# Editing a minibinder against HU-beta

The target was the DNA-binding protein HU-beta from Planococcaceae. The binding site lay near the C-terminal end of the sequence shown, across a helix and the loops that follow it.

Target sequence: MNKKELVQAISHRSKISKDQAAKVLNEITSRITEALAKSDEVKINDFGTFQLTEKKERKGRNPQTGEPITIAASKAPQFKAAKVLKDILNEKSFIEKFVSTGKLNEEEASVLTYVFEESRKAKEAGEDAKEGKLVEVKAIAETLGMEYPEAEMIASRLIGKKILNTKVFTSQIDEVFLRGNYRKYL

Starting binder: SDEVYRRVMRQVPPQGRQPFREYVRRARRERPGASREEMRELYEDRLRMYVNQARYLEFGDDDDDDQ

The predicted pose of the binder on its target:
Amino acid sequence: MNKKELVQAISHRSKISKDQAAKVLNEITSRITEALAKSDEVKINDFGTFQLTEKKERKGRNPQTGEPITIAASKAPQFKAAKVLKDILNEKSFIEKFVSTGKLNEEEASVLTYVFEESRKAKEAGEDAKEGKLVEVKAIAETLGMEYPEAEMIASRLIGKKILNTKVFTSQIDEVFLRGNYRKYL
Amino acid sequence: SDEVYRRVMRQVPPQGRQPFREYVRRARRERPGASREEMRELYEDRLRMYVNQARYLEFGDDDDDDQ
Repeated sequence: MNKKELVQAISHRSKISKDQAAKVLNEITSRITEALAKSDEVKINDFGTFQLTEKKERKGRNPQTGEPITIAASKAPQFKAAKVLKDILNEKSFIEKFVSTGKLNEEEASVLTYVFEESRKAKEAGEDAKEGKLVEVKAIAETLGMEYPEAEMIASRLIGKKILNTKVFTSQIDEVFLRGNYRKYL
Repeated sequence: SDEVYRRVMRQVPPQGRQPFREYVRRARRERPGASREEMRELYEDRLRMYVNQARYLEFGDDDDDDQ
């Protein structure tokens, strides 16, 4: 993916013009460059940190003659990935990790997987709700082959674990969404 | 029976008490053969939900004290 393709993807996902997307992307890269030029860092939560790596001046030897030489100080940009980004690229999904550690059982994991996939579909379609994608408990029940009271019970457990949320203080849970901490895995 | 219900109700945040009564009536109708332990589990799951919702109203997504 090159810059032109990235601009087009941003334009489609964010429903803004290609010119606007390109301007924002250029500003992002310029601000990172300026920060690094000042030996500052740019940390983007849940993505990574752009930072400057400096190699100090040091003594070495000419491999041809054996004579002492001075190796000049140098600077290089570095990107240090956040844990979330590394987990996405190299590890099982956070849902699988929660099952393996006993935080979730298989039913809870199945419900959460469905909610996560519906949220991912909404994000890919450019639906950017502040509270996240609302997923119907009826749809969960139908898709997973369970009765509504069972799906609602599992949803309630996931809300109690601070993974999902719903309309506050409802007696019946009609719709759920991912808490903000978990939308970052989308 | 009513002992589990009363113990859980005392812990429900004020905003959740009427929704909890409505839930309990519905849960008893939906699961007439449920054991005491099954009903206790349902009540405690719902309590945790309401407690977390009360905290969410105050702190938003940053309501986790265990971080």

The 67-residue binder met the site mainly through its second and third helices and an acidic tail. Its helices lay against target Pro149, Met153, Val168 and Phe169, while its charged side chains paired with target Glu152, Arg157 and Arg179. Below, residues numbered above 100 always belong to the target, and the rest to the binder.

All structures and effects on binding were computed, not measured. Each round tested an edit against the baseline, the best design up to that point.

## Round 1: Asp63→Gln

Asp63→Gln was predicted to diminish binding. In the binder's tail, Asp63 had formed a salt bridge with target Arg179 and met Lys162 through close contact and a backbone hydrogen bond. Glutamine kept only a faint contact with Arg179. A neutral amide probably suited this basic patch less well than a carboxylate, and the edit was dropped.

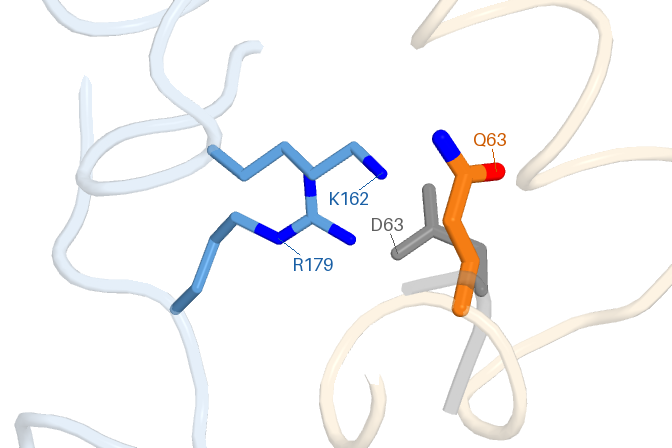
Asp63→Gln beside target Lys162 and Arg179, with the old side chain in gray, the new one in orange and target residues in blue. These views use one predicted model apiece and draw its polar contacts as dashes; the text counts only contacts that most of the models share.

## Round 2: Gln53→Asn

With Gln53→Asn, predicted binding was weaker. From helix 3, glutamine had rested against target Val168 and Phe169 and hydrogen-bonded to the Phe169 backbone. Asparagine bonded to the Val168 backbone instead and lost the packing. Being one methylene shorter, it apparently could not do both jobs. Gln53 stayed.

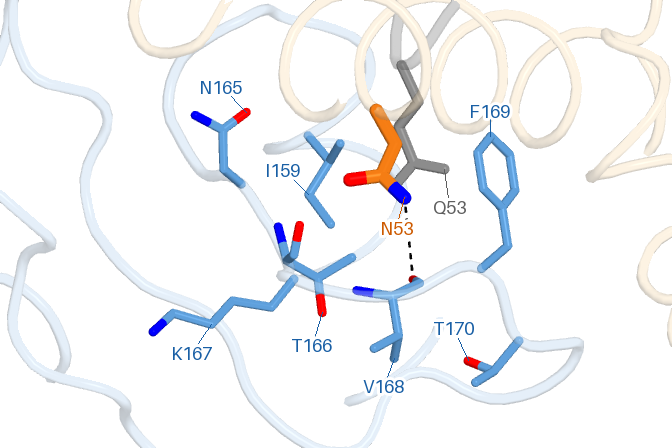
Gln53→Asn with nearby target residues, including Val168, Phe169 and Thr170.

## Round 3: Gly16→Gln

The modelled interface deteriorated sharply with Gly16→Gln. Glycine in helix 2 had only grazed target Phe169. Glutamine made fuller contact with it, but binder Pro19 and Tyr50 both lost their packing against that residue, and Pro19 also left Ser171. The added side chain may have crowded out a better arrangement, so glycine was retained.

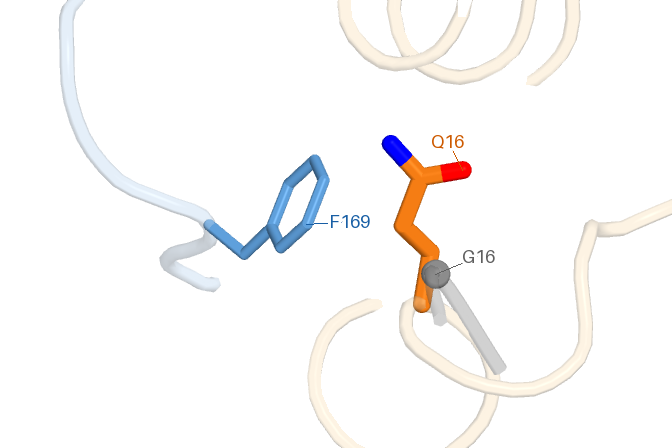
Gly16→Gln next to target Phe169.

## Round 4: Gly60→Gln

Gly60→Gln was expected to give a much weaker binder and was discarded. The tail glycine had brushed target Arg179, whereas glutamine found no lasting partner. Farther away, binder Arg26 lost its salt bridge to Glu152, and Glu30 left Pro149. The small local change did not explain so large an effect, although the tail may need glycine's backbone freedom.

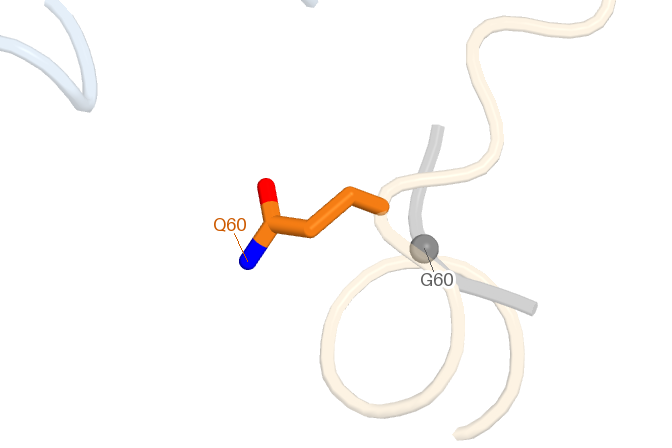
Gly60→Gln, with no target residue near enough to be drawn.

## Round 5: Arg46→Trp

Predicted binding was far weaker after Arg46→Trp. This helix 3 arginine had formed a salt bridge with target Glu152, hydrogen-bonded to the Ser171 backbone and leaned against Ile173. Tryptophan replaced all this with a glancing contact to Phe169, and binder Tyr50 lost its bond to the Thr170 backbone. A rigid, uncharged ring seemed ill suited to this polar spot. The baseline stood.

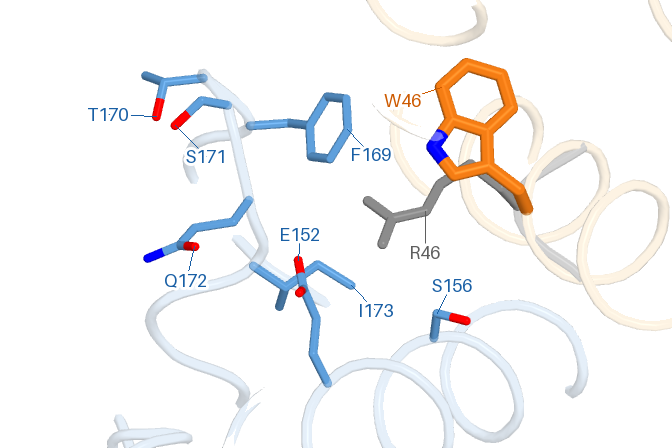
Arg46→Trp among target residues including Glu152, Ser171 and Ile173.

## Round 6: Asp61→Val

Asp61→Val was predicted to diminish binding severely. The tail aspartate had made salt bridges with target Arg179 and Arg183 and a hydrogen bond to the Gly180 backbone. Valine, whose side chain can do neither, held no consistent contact, and binder Gln53 also lost its contact with Val168 and its bond to Phe169. The charge probably helped secure this end of the binder, and Asp61 was kept.

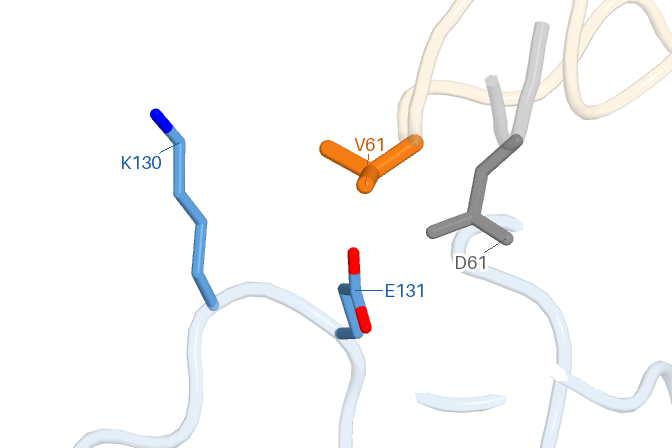
Asp61→Val with target Lys130 and Glu131, the old binder superimposed on the new pose.

## Round 7: Arg31→Trp

Arg31→Trp was predicted to boost binding. From the loop after helix 2, arginine had touched target Pro149 and hydrogen-bonded to its backbone. Tryptophan gave up that bond but spread across Pro149, Glu150 and Met153. Covering this partly nonpolar helix surface with a broad ring plausibly outweighed the loss, along with hydrogen bonds lost at binder Glu22 and Asp61. This design became the baseline.

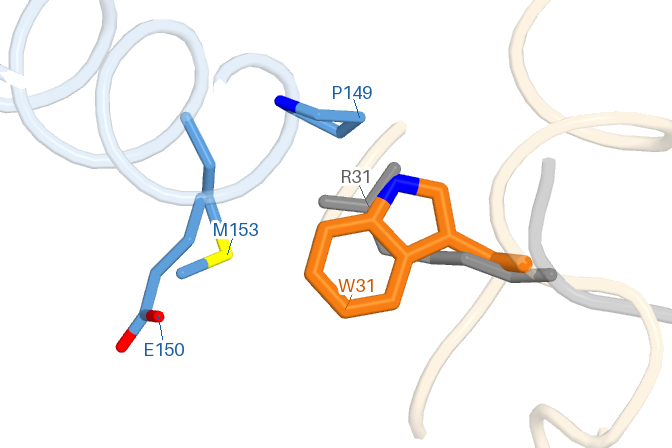
Arg31→Trp with target Pro149, Glu150 and Met153.

## Round 8: Asn52→Ala

The modelled interface improved with Asn52→Ala. Alanine kept this helix 3 position against target Gly160 and Lys162, though it gave up asparagine's hydrogen bond to the Gly160 backbone. In the tail, binder Gly60 and Asp61 gained backbone hydrogen bonds to Arg179 and Asn181, respectively. A small, helix-favoring residue may have let this end settle more snugly. The edit joined Trp31 in the baseline.

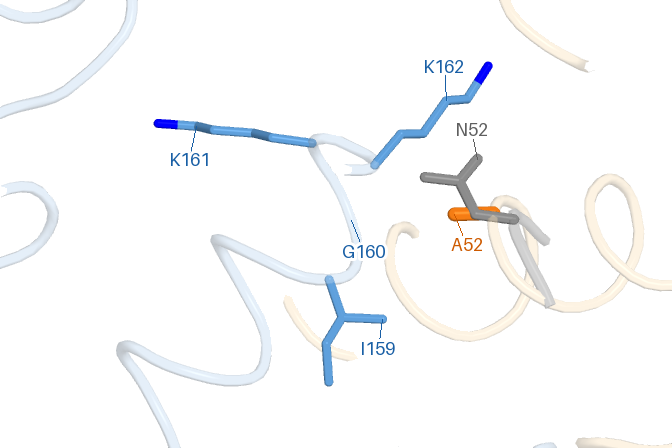
Asn52→Ala beside target Ile159, Gly160, Lys161 and Lys162.

## Round 9: Leu57→Met

Leu57→Met left predicted binding about the same. Leucine, late in helix 3, had contacted target Val168 and Phe169, while methionine reached only Val168. Either hydrophobic side chain seemed adequate here, and with nothing gained, leucine remained.

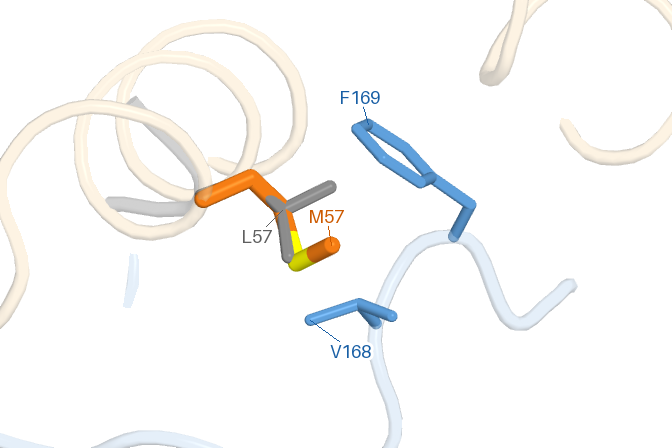
Leu57→Met with target Val168 and Phe169.

## Round 10: Ala54→Ile

The modelled interface held steady with Ala54→Ile. The larger side chain turned a marginal contact between helix 3 and target Phe169 into direct packing. That ring already had several binder partners, so another may have added little. The edit was not carried forward.

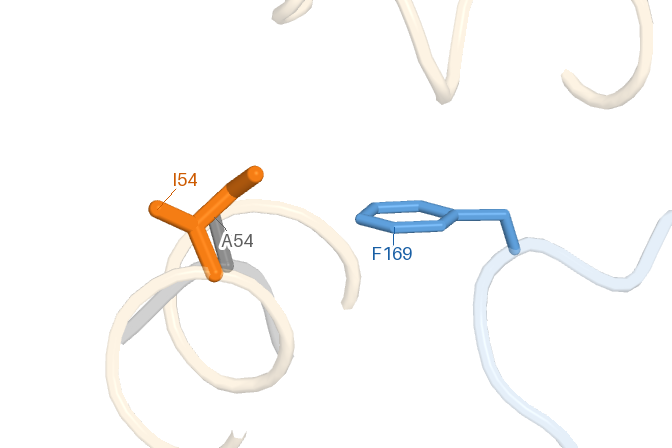
Ala54→Ile next to target Phe169.

## Round 11: Arg46→Gln

Arg46→Gln was expected to make a weaker binder. Glutamine only skimmed target Ser156, Thr170 and Ser171. Gone were arginine's salt bridge to Glu152, its hydrogen bonds to the Thr170 and Ser171 backbone, and its contact with Ile173. Taken with round 5, this suggested that neither bulk nor polarity alone could replace arginine's reach and positive charge. Arg46 stayed.

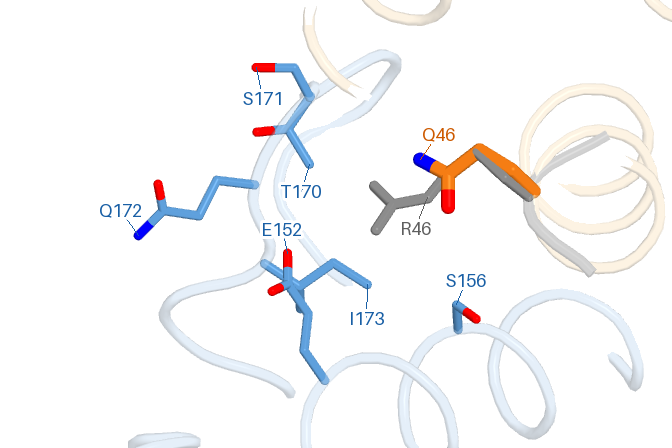
Arg46→Gln among target residues including Glu152, Thr170, Ser171 and Ile173.

## Round 12: Glu30→Tyr

Predicted binding was essentially unchanged by Glu30→Tyr. At the end of helix 2, glutamate had touched target Pro149 while sitting near the like-charged Glu152. Tyrosine removed that pairing and contacted both Pro149 and Glu147, but neighboring binder Trp31 lost Glu150 and Met153. Gains and losses may have cancelled, and the baseline was kept.

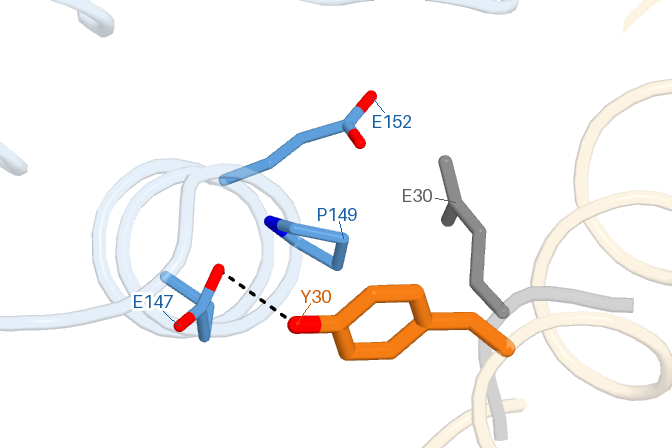
Glu30→Tyr with target Glu147, Pro149 and Glu152.

## Round 13: Asp63→Glu

Asp63→Glu made no real difference to predicted binding and was not adopted. In this baseline, Asp63 merely lay against target Lys162, and glutamate had no persistent contact. Unlike the glutamine of round 1, it preserved the negative charge, which may matter more than exact fit. The baselines differed, however, so that reading remained tentative.

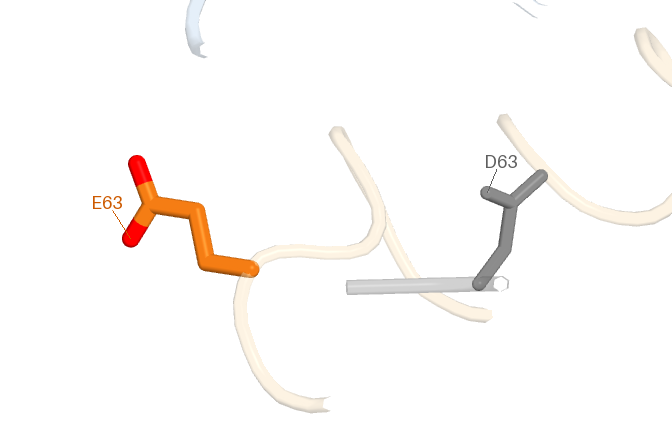
Asp63→Glu with the old binder superimposed on the new pose and no target residue close enough to be drawn.

## Round 14: Val4→Ala

Val4→Ala was predicted to leave binding much as it was. Neither side chain at this helix 1 position engaged the target, which probably explained the indifference. Binder Tyr56 lost contact with Asn165, at no apparent cost. Valine was retained.

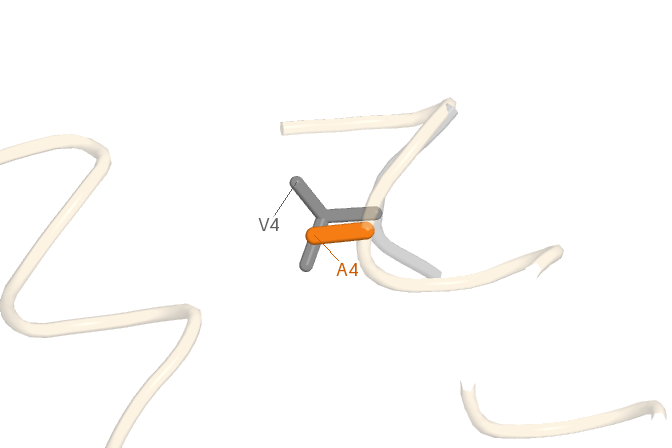
Val4→Ala, with no target residue within drawing range.

## Round 15: Arg48→Tyr

With Arg48→Tyr, the design was expected to bind about as well as the baseline. Both side chains only grazed target Gly160 from helix 3. The position seemed too peripheral for the exchange of a charge for a ring to matter, and Arg48 remained.

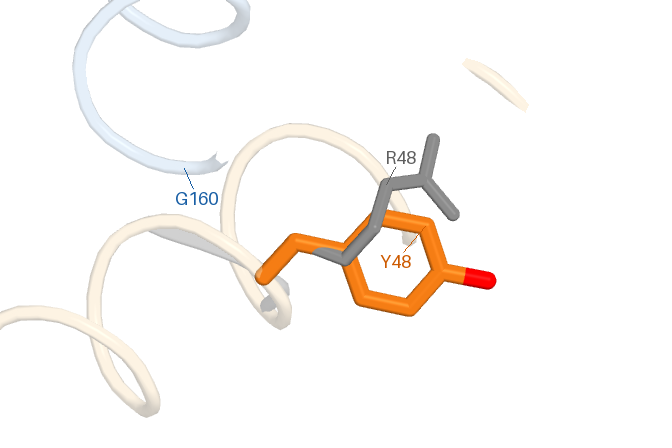
Arg48→Tyr near target Gly160.

## Round 16: Trp31→Asn

The modelled interface deteriorated with Trp31→Asn. The small polar side chain held none of tryptophan's contacts with target Pro149, Glu150 and Met153. Binder Glu30 also left Pro149, and Arg26 left Gln172. Together with round 7, this suggested that the loop needed a large, flat side chain to cover the target helix well. Trp31 was kept.

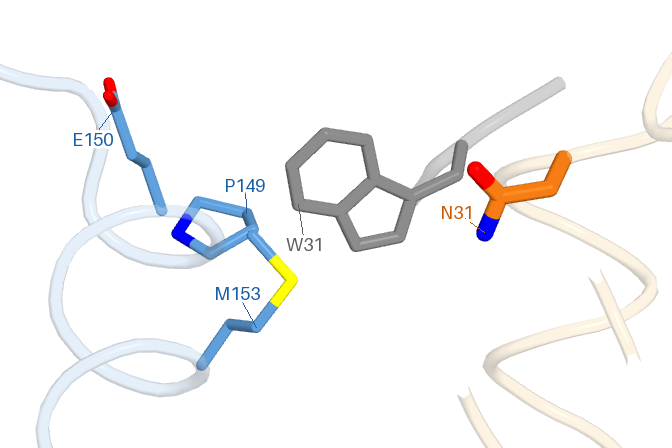
Trp31→Asn with target Pro149, Glu150 and Met153.

## Round 17: Glu30→Ala

Glu30→Ala had little effect on predicted binding. Alanine still touched target Pro149 and removed the like charge near Glu152, while binder Trp31 lost Met153. Since glutamate, tyrosine and alanine all fared similarly, neither size nor charge appeared decisive here. The baseline did not change.

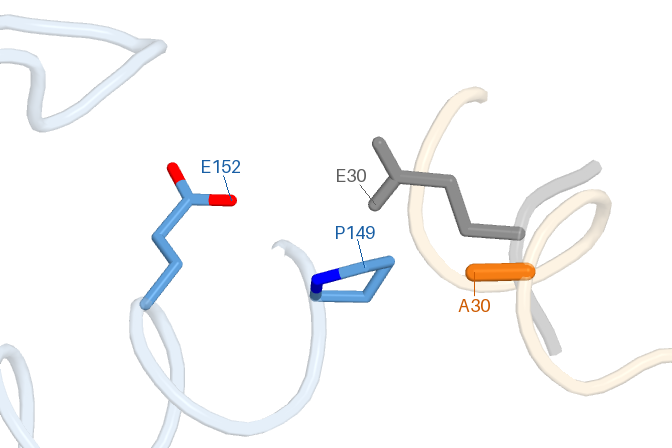
Glu30→Ala with target Pro149 and Glu152.

## Round 18: Tyr50→Met

Predicted binding was weaker with Tyr50→Met. From helix 3, tyrosine had both rested against target Phe169 and hydrogen-bonded to the Thr170 backbone. Methionine preserved the nonpolar contact but not the bond, and binder Gln53 slipped off Val168. Pairing a ring with a hydroxyl probably suited this loop better than hydrophobicity alone, so Tyr50 stayed.

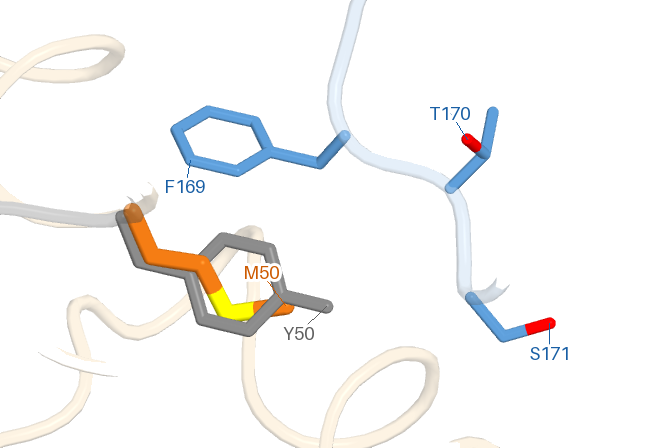
Tyr50→Met with target Phe169, Thr170 and Ser171.

## The resulting design

The best design overall carried Arg31→Trp/Asn52→Ala. Its predicted binding was far stronger than that of the starting binder, and its interface was modelled with confidence.

Final binder: SDEVYRRVMRQVPPQGRQPFREYVRRARREWPGASREEMRELYEDRLRMYVAQARYLEFGDDDDDDQ

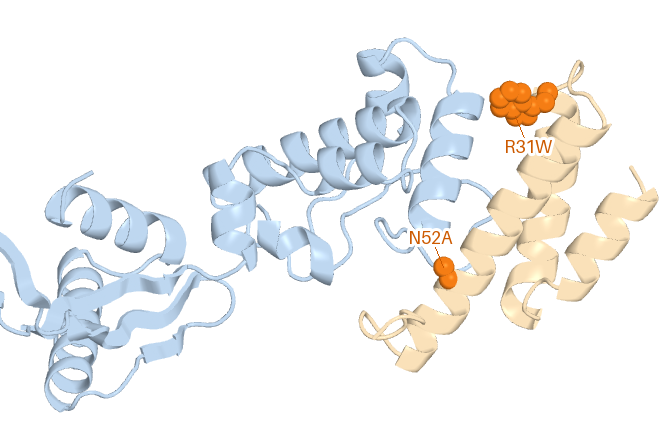
The whole final complex, with the target in pale blue, the binder in pale orange and the side chains that differ from the start as orange spheres.

## What this target wants from a binder

The predictions favored side chains that both packed against the target loop from Val168 to Ile173 and hydrogen-bonded to its backbone. Binder Arg46, Tyr50 and Gln53 did this, with Arg46 also pairing with target Glu152. Every replacement tried at these positions weakened predicted binding. Binder Arg26, Asp45 and Met49 also made substantial contacts but were never varied.

At one end of the site, the predictions favored a broad aromatic residue at binder position 31 over the target surface around Pro149. At the other, they favored a small alanine at position 52 against Gly160, and an acidic tail, especially Asp61, near Arg179. Binder positions 4, 30, 48, 54 and 57 tolerated the edits tried without benefiting from them.

The modelled outcomes argued against removing the charge at binder positions 46, 61 or 63, shortening Gln53, or replacing Gly16 or Gly60 with a side chain as large as glutamine. They also gave no reason to pursue extra contact with target Phe169, particularly where it would displace that ring's existing partners.